A nanobody against insulin-like growth factor-binding protein 7

A glycine sits in a loop of our target, just after a valine and a leucine and just before a second glycine, a lysine and an arginine. With no side chain, it leaves its backbone open to an approaching protein. The target is insulin-like growth factor-binding protein 7 from the fish group Percomorphaceae, possibly just one domain of it, and the binder is a 123-residue nanobody.

The target sequence: LNSVCLPPAPVIVTPPGQVYNVSGSQVYLSCEAVGVPTPVLTWRKVLGGKRKAALLPGDRDNLAIQTRGGPEKHQVTGWVLISPLTEEEDGSYECHAFNSKGEASAIGEIHLVESIDEIKTGLKEDEL

The starting nanobody: QVQLQESGGGLVQPGGSLRLSCAASGDTSHVLAVGWYRQAPGHQRELVAVKEGRYRIKYTESVKGRFTISRDNARKMVYLQMNSLKPEDTAVYYCNAEIIVYRGGLVDVDEYWGQGTQVTVSS

The predicted pose of the binder on its target:
Amino acid sequence: LNSVCLPPAPVIVTPPGQVYNVSGSQVYLSCEAVGVPTPVLTWRKVLGGKRKAALLPGDRDNLAIQTRGGPEKHQVTGWVLISPLTEEEDGSYECHAFNSKGEASAIGEIHLVESIDEIKTGLKEDEL
Amino acid sequence: QVQLQESGGGLVQPGGSLRLSCAASGDTSHVLAVGWYRQAPGHQRELVAVKEGRYRIKYTESVKGRFTISRDNARKMVYLQMNSLKPEDTAVYYCNAEIIVYRGGLVDVDEYWGQGTQVTVSS
Repeated sequence: LNSVCLPPAPVIVTPPGQVYNVSGSQVYLSCEAVGVPTPVLTWRKVLGGKRKAALLPGDRDNLAIQTRGGPEKHQVTGWVLISPLTEEEDGSYECHAFNSKGEASAIGEIHLVESIDEIKTGLKEDEL
Repeated sequence: QVQLQESGGGLVQPGGSLRLSCAASGDTSHVLAVGWYRQAPGHQRELVAVKEGRYRIKYTESVKGRFTISRDNARKMVYLQMNSLKPEDTAVYYCNAEIIVYRGGLVDVDEYWGQGTQVTVSS
């Protein structure tokens, strides 16, 4: 990482982005943050209908969280690992990085699609 | 900033059908959920349908089997197909959207409402 410019407050340098796949597949989101001191990184699933976001991993057998510091100080990388992908994991996920100097967040999305052909054109919603 | 505009309301006989539309404009890049609510005179606004992503759809019990919420992301439209309408469905119907936004580098969820469209079910 950039050894010349290490911020005190967390900065997400690699946000999770979007992933698309079919039921039964394996998917992951990743998120990388920097900060001094090294941030703590957590994941939440953002829930609609005015519900509170859910801290991961919860108690689901198909979902795991991994976290590793990079080879350079003041960096953390996190993953949400899902196998197999089901309807329950479709949605928006918050990567949240925190230390004593501040916090930062970024959104990733997991899209369950009917077939891999939908990946190029994005998710097509039901119009019926 | 997101703006929602409903259309498709009107007067219809019992047993009839209407399709409500909701056009969204502005920054809709991170839609978390969309929905329809209704408010009859003298009553509180109540949920009719909410759709969160492709697979999480909820309807209030009184409309199950008769109403269908759907969404067209490319056209930025949300729809409510209302079949087998009854006098008790008479209300102002409001489109609702929950949008994930970034505020000061943090994630928040903002809620937006349309101005409503009148549905009247009467002979």

All the structures and binding outcomes here are computational predictions, and none has been measured in an experiment. Numbering is sequential along each chain and follows no antibody scheme.

That glycine is target G48, and its loop meets all three of the binder's CDRs. CDR2 also reaches an acidic patch around target E87 and D90, CDR3 runs along the target strand from E103 to I107, and the framework touches the target's tail. We compare each variant with the parent, meaning the best design so far.

We begin with R54K/Y55R/Y102M, which, if made, would probably compromise binding severely. In the parent, binder R54 pairs with target E118, binder Y55 lies against target E87, D90 and L112, and binder Y102 rests on target A106 and I107. The variant has no reliable pose, so we cannot see what replaces these contacts or divide the blame. The parent stays.

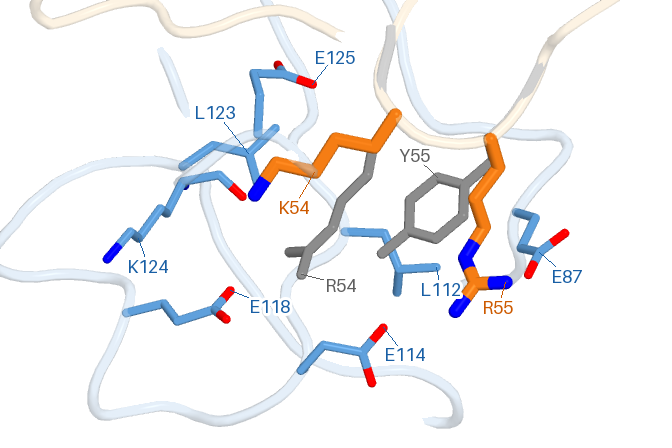
R54K and Y55R overlaid on the parent's pose near target E87, L112 and E118, with old side chains gray, new ones orange and target residues blue. These views use one predicted model apiece and draw its polar contacts as dashes; a bond that most other predictions lack is treated as absent in the text.

Judged against the parent, Y55M/E98L/Y102W confers greatly diminished predicted binding. Again the model cannot place the binder with confidence. Binder Y55 and E98 had hydrogen-bonded to the backbone of target L112 and G49, respectively, and neither methionine nor leucine has a polar group suited to that job.

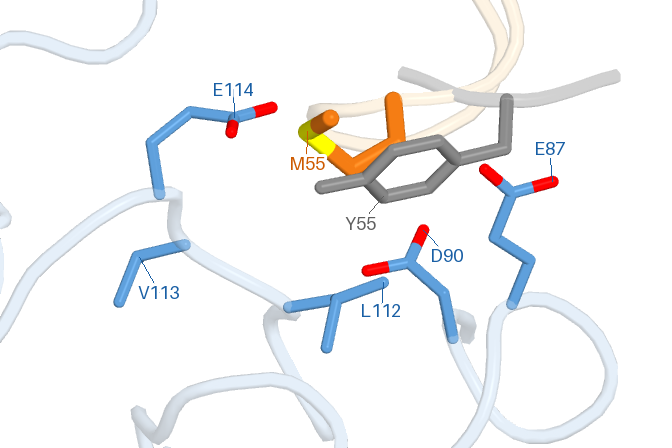
Y55M with target E87, D90 and L112.

In simulations of the complex, Y55R/Y102E is predicted to bind far less favorably than the parent. Both tyrosines give way to charged side chains, and no dependable pose emerges. Arginine might seem a natural partner for target E87 and D90, but any attraction apparently fails to make up for losing the two rings.

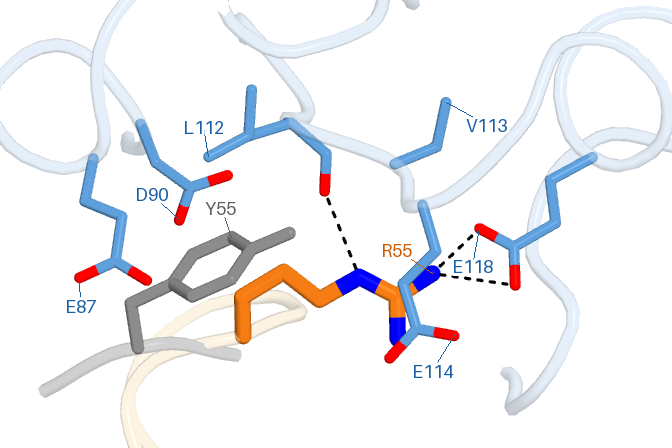
Y55R beside target E87, D90 and E114.

Next is E98L alone, and the result is predicted to be a much looser binder. The parent's glutamate, in CDR3, touches target G48 and accepts a hydrogen bond from the backbone of G49. Leucine is similar in size but cannot accept that bond, and the pose becomes uncertain. We can infer that this part of the loop needs a polar partner.

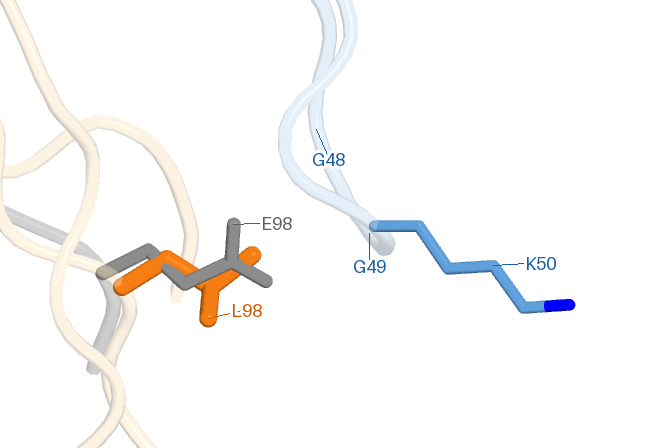
E98L at target G48, G49 and K50.

If we made G105D/V107L, binding would probably suffer badly. Binder D105 keeps the backbone hydrogen bond to target S105 and adds contact with A104. Binder L107 keeps the valine's contacts and adds target A106, which binder Y102 loses. The contacts hardly explain so large a drop, though crowding, or a new acid near target E103, could contribute.

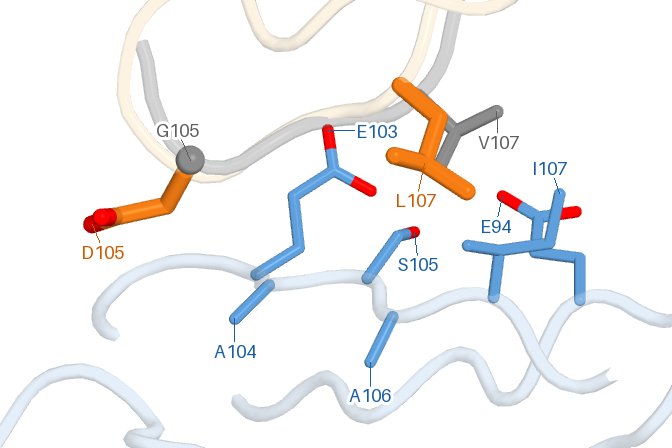
V107L and G105D along target E103 to I107, with E94.

Relative to the parent, A33L/E111W weakens predicted binding. Binder L33 settles against target G48, which the alanine only grazed. But binder W111 exchanges a salt bridge with target K50 for contact with G49, and binder R54 loses its salt bridge to target E118. The added bulk seems poor compensation for those charge pairs.

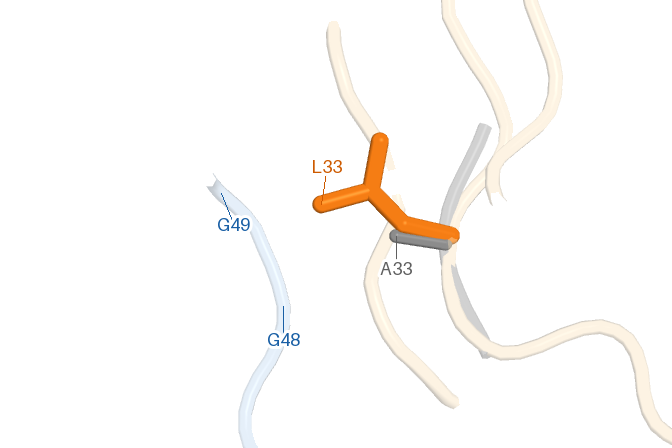
A33L next to target G48 and G49.

In the modeled complex, L32D is expected to bind much less favorably than the parent. This CDR1 leucine covers target V46, L47 and G48, and with aspartate there, no convincing pose is found. The likely reason is that a short, charged side chain is costly to bury against a nonpolar stretch.

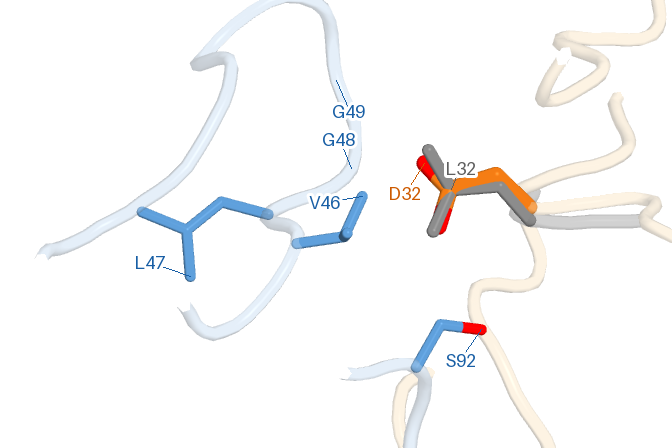
L32D facing target V46, L47 and G48.

Now consider I100H, which gives a tighter predicted binder. Like the isoleucine, this CDR3 histidine sits against target V46 and I107, but it also hydrogen-bonds to target S92. A ring with polar nitrogens plausibly suits a hydroxyl set among nonpolar groups. Elsewhere, binder V107 gains a backbone hydrogen bond to target S105, while binder H30 loses its bond to target E109. This variant becomes the parent.

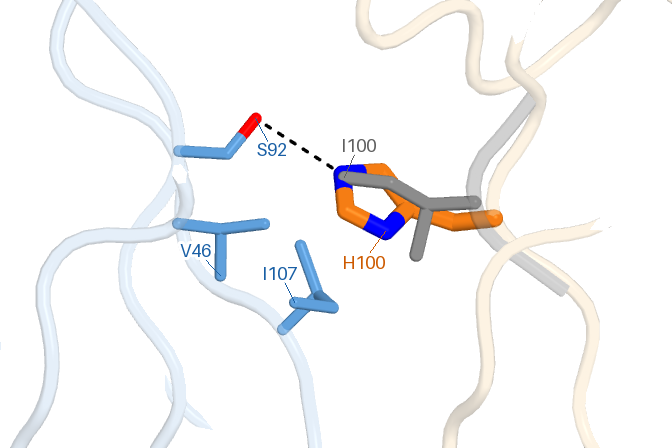
I100H among target V46, S92 and I107.

Were V34T/V107A/E111D made, binding would probably improve. Binder A107 gives up contact with target E94 and A106 but keeps S105, I107 and the backbone hydrogen bond. Binder D111 preserves the salt bridge to target K50 and now also lies against that lysine. Binder position 34 has no steady contact before or after. The shorter side chains may let CDR3 sit more comfortably, but we cannot credit any one substitution. All three are carried forward.

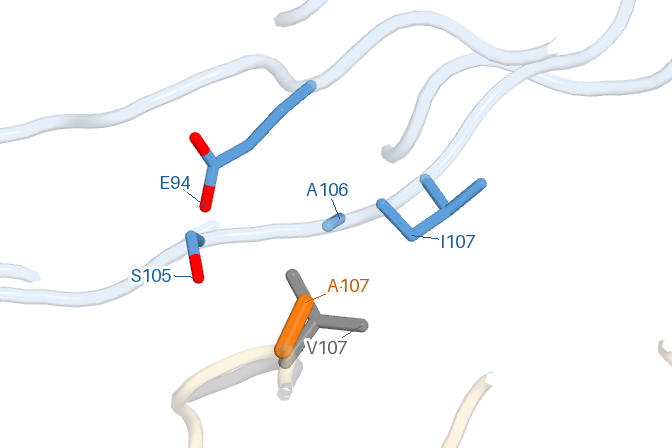
V107A with target E94, S105, A106 and I107.

Against this new parent, E98R/G105D confers a steep loss of predicted binding. No trustworthy pose remains. Binder E98 had been accepting hydrogen bonds from the backbone of target G49 and K50, whereas arginine is a donor and brings positive charge to a basic loop. G105D may add a cost of its own.

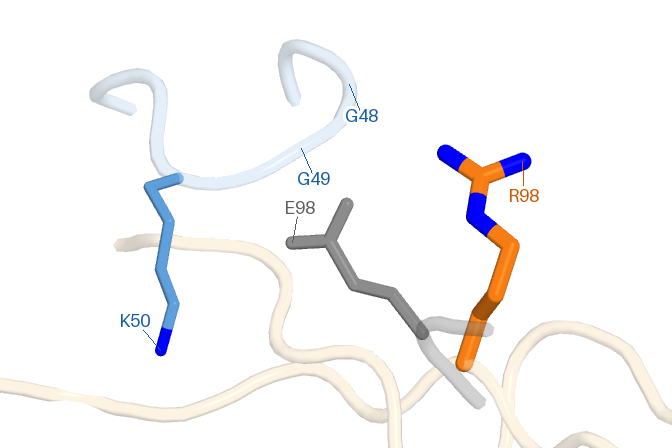
E98R near target G48, G49 and K50.

In simulation, V50I/H100N/V109I is predicted to bind less favorably than the parent. Binder N100 still touches target I107 but loses V46 and the hydrogen bond to S92, suggesting that polarity without the ring is insufficient. Binder I109 gains contact with target R51 and I107, while binder I50 still only brushes target G49. Binder L32 also slips off target V46 and G48, so the loss may have several sources.

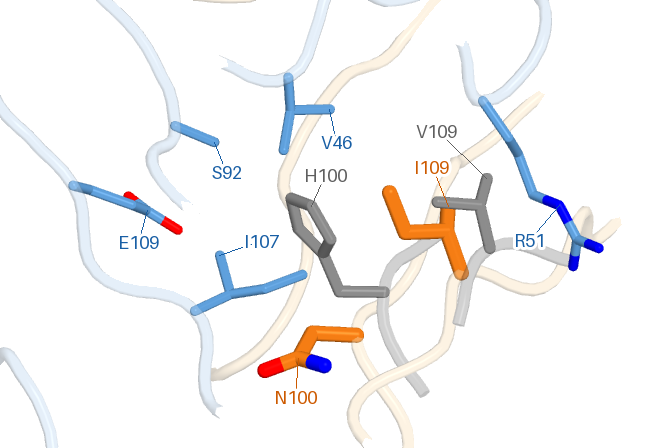
H100N and V109I with target V46, R51, S92 and I107.

We turn to T34V/Y55R/Y102L, and the result is expected to be a far looser binder. Restoring valine at binder position 34 disturbs no steady contact. The likelier causes are the tyrosines, which had hydrogen-bonded to the backbone of target L112 and I107, but without a settled pose this remains an inference.

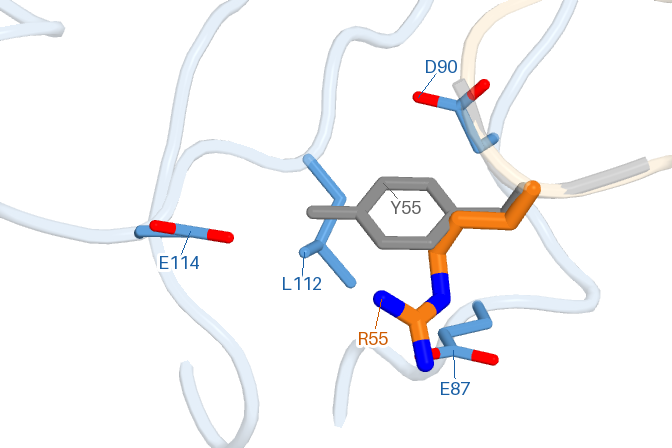
Y55R superimposed on the parent's pose by target E87, D90 and L112.

If E52Q/N96E/Y102M were introduced, binding would probably fall sharply. Binder Q52 hydrogen-bonds to the backbone of target V46 and G48 but cannot keep the glutamate's salt bridge with R51. Binder E96 loses the asparagine's hydrogen bond to target K50, despite its complementary charge. Binder M102 merely skims target S105, where the tyrosine held A106 and the I107 backbone. Each position gives something up.

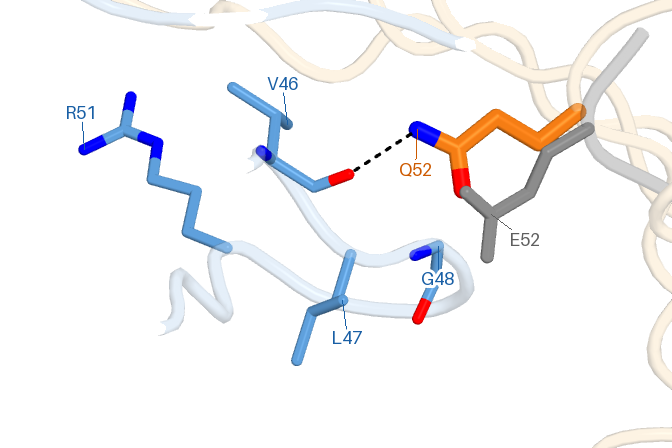
E52Q alongside target V46, L47, G48 and R51.

Compared with the parent, G53P/R56Q/L106I greatly reduces predicted binding. The pose is unresolved. Binder R56, although close to the like charges of target K45 and R60, had formed a salt bridge with E88 that glutamine cannot make. Proline may also distort CDR2, and isoleucine changes the shape that binder L106 presented to target E103 and A104.

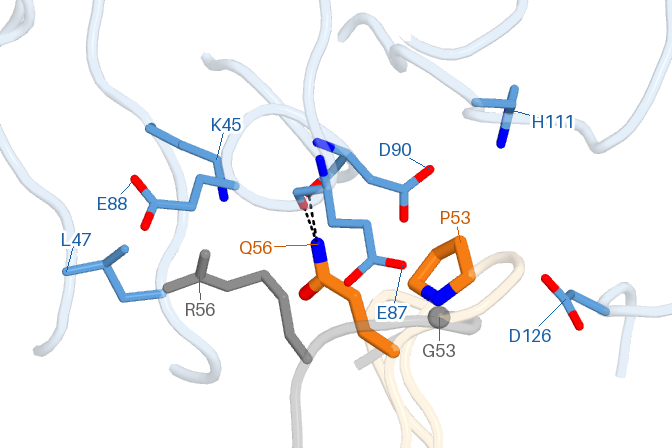
R56Q and G53P near target K45, E87, E88 and D90.

In the modeled complex, Y55D/D111I is computed to bind far less favorably than the parent. It too lacks a credible pose. Aspartate would put negative charge beside target E87 and D90, and isoleucine removes the partner of target K50. Either electrostatic change could be responsible.

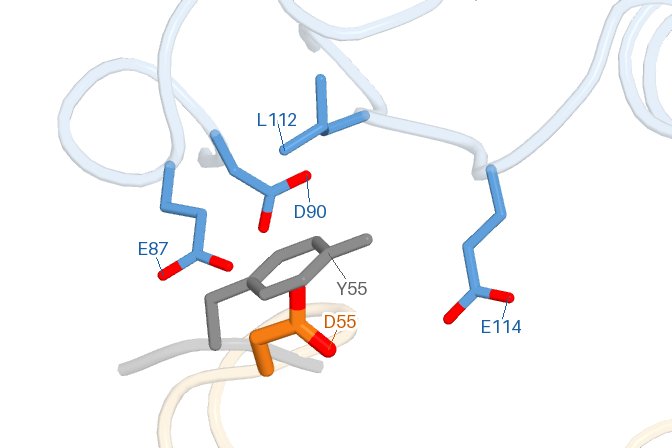
Y55D with target E87, D90, L112 and E114.

With E52L/E98S, we have a predicted binder much looser than the parent. Binder L52 lies against target L47 and G48, but the hydrogen bond to the G48 backbone and the salt bridge to R51 are gone. Binder S98 makes no steady contact, presumably because it is too short, and binder R56 loses target E88. Nonpolar contact apparently cannot stand in for this pair of acids.

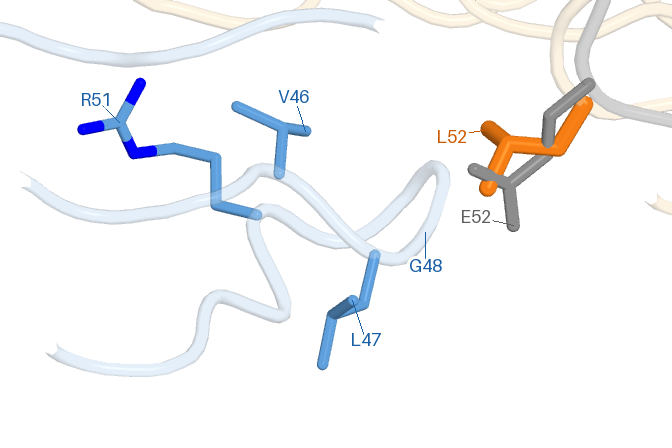
E52L against target V46, L47, G48 and R51.

If L32Y/Y55I/Y102I were made, binding would probably be heavily impaired. The model offers no firm placement. Binder position 32 would bring a hydroxyl toward target V46 and G48, while isoleucines replace both tyrosine rings. With three changes together, we learn little about tyrosine at 32 itself.

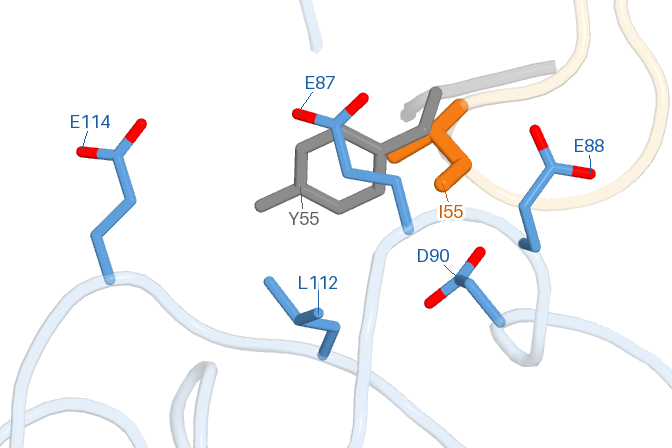
Y55I laid onto the parent's pose near target E87, D90 and L112.

Judged against the parent, L32F/K58R confers improved predicted binding. Binder F32 keeps target V46 but releases G48, which binder V50 now contacts. Binder R58 lies against target R51, where the lysine had no steady partner. Their charges are alike, though arginines can stack through their flat ends. Binder T34 also picks up target L128. Either substitution could account for the gain, and both are kept.

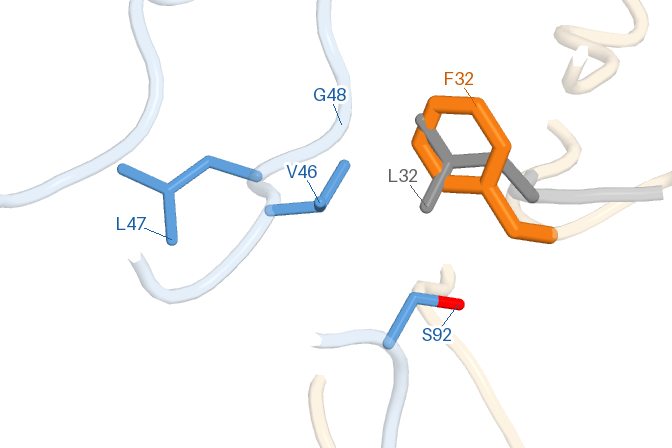
L32F with target V46, L47, G48 and S92.

That variant is the best design overall. It carries L32F/V34T/K58R/I100H/V107A/E111D, has a confidently modeled interface, and is predicted to bind far better than the starting nanobody.

Its sequence: QVQLQESGGGLVQPGGSLRLSCAASGDTSHVFATGWYRQAPGHQRELVAVKEGRYRIRYTESVKGRFTISRDNARKMVYLQMNSLKPEDTAVYYCNAEIHVYRGGLADVDDYWGQGTQVTVSS

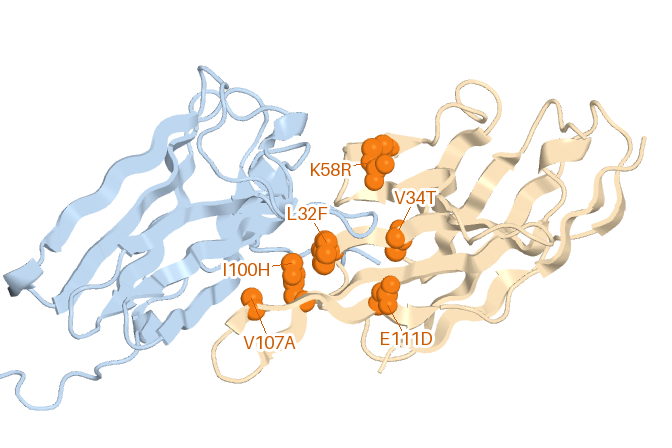
The final complex, with the target pale blue, the binder pale orange and side chains that differ from the start as orange spheres.

So what does this target want from a binder? At the loop around target G48, the predictions favor nonpolar cover on one part and acids on another. Binder position 32 does well with leucine or phenylalanine against target V46, and poorly with aspartate. Glutamate at binder 98 engages the loop's exposed backbone, and swapping it for leucine is very costly by itself. Glutamate at binder 52 and aspartate at 111 complete that grip, although the evidence for them comes from combined substitutions.

Along the strands, the predictions favor histidine at binder 100, the only gain traced to a single substitution, where one ring touches target V46 and I107 and bonds to S92. Small residues at binder 105 and 107 appear to suit the backbone contact with target S105. The models also favor keeping binder Y55 against target E87, D90 and L112, Y102 by target A106 and I107, and R56 paired with target E88. Every variant replacing one of these is predicted to fare much worse, though none is changed alone.

What the predictions discourage is burying charge against target V46, stripping acids from around the basic loop, and trading hydrogen bonds or salt bridges for extra bulk.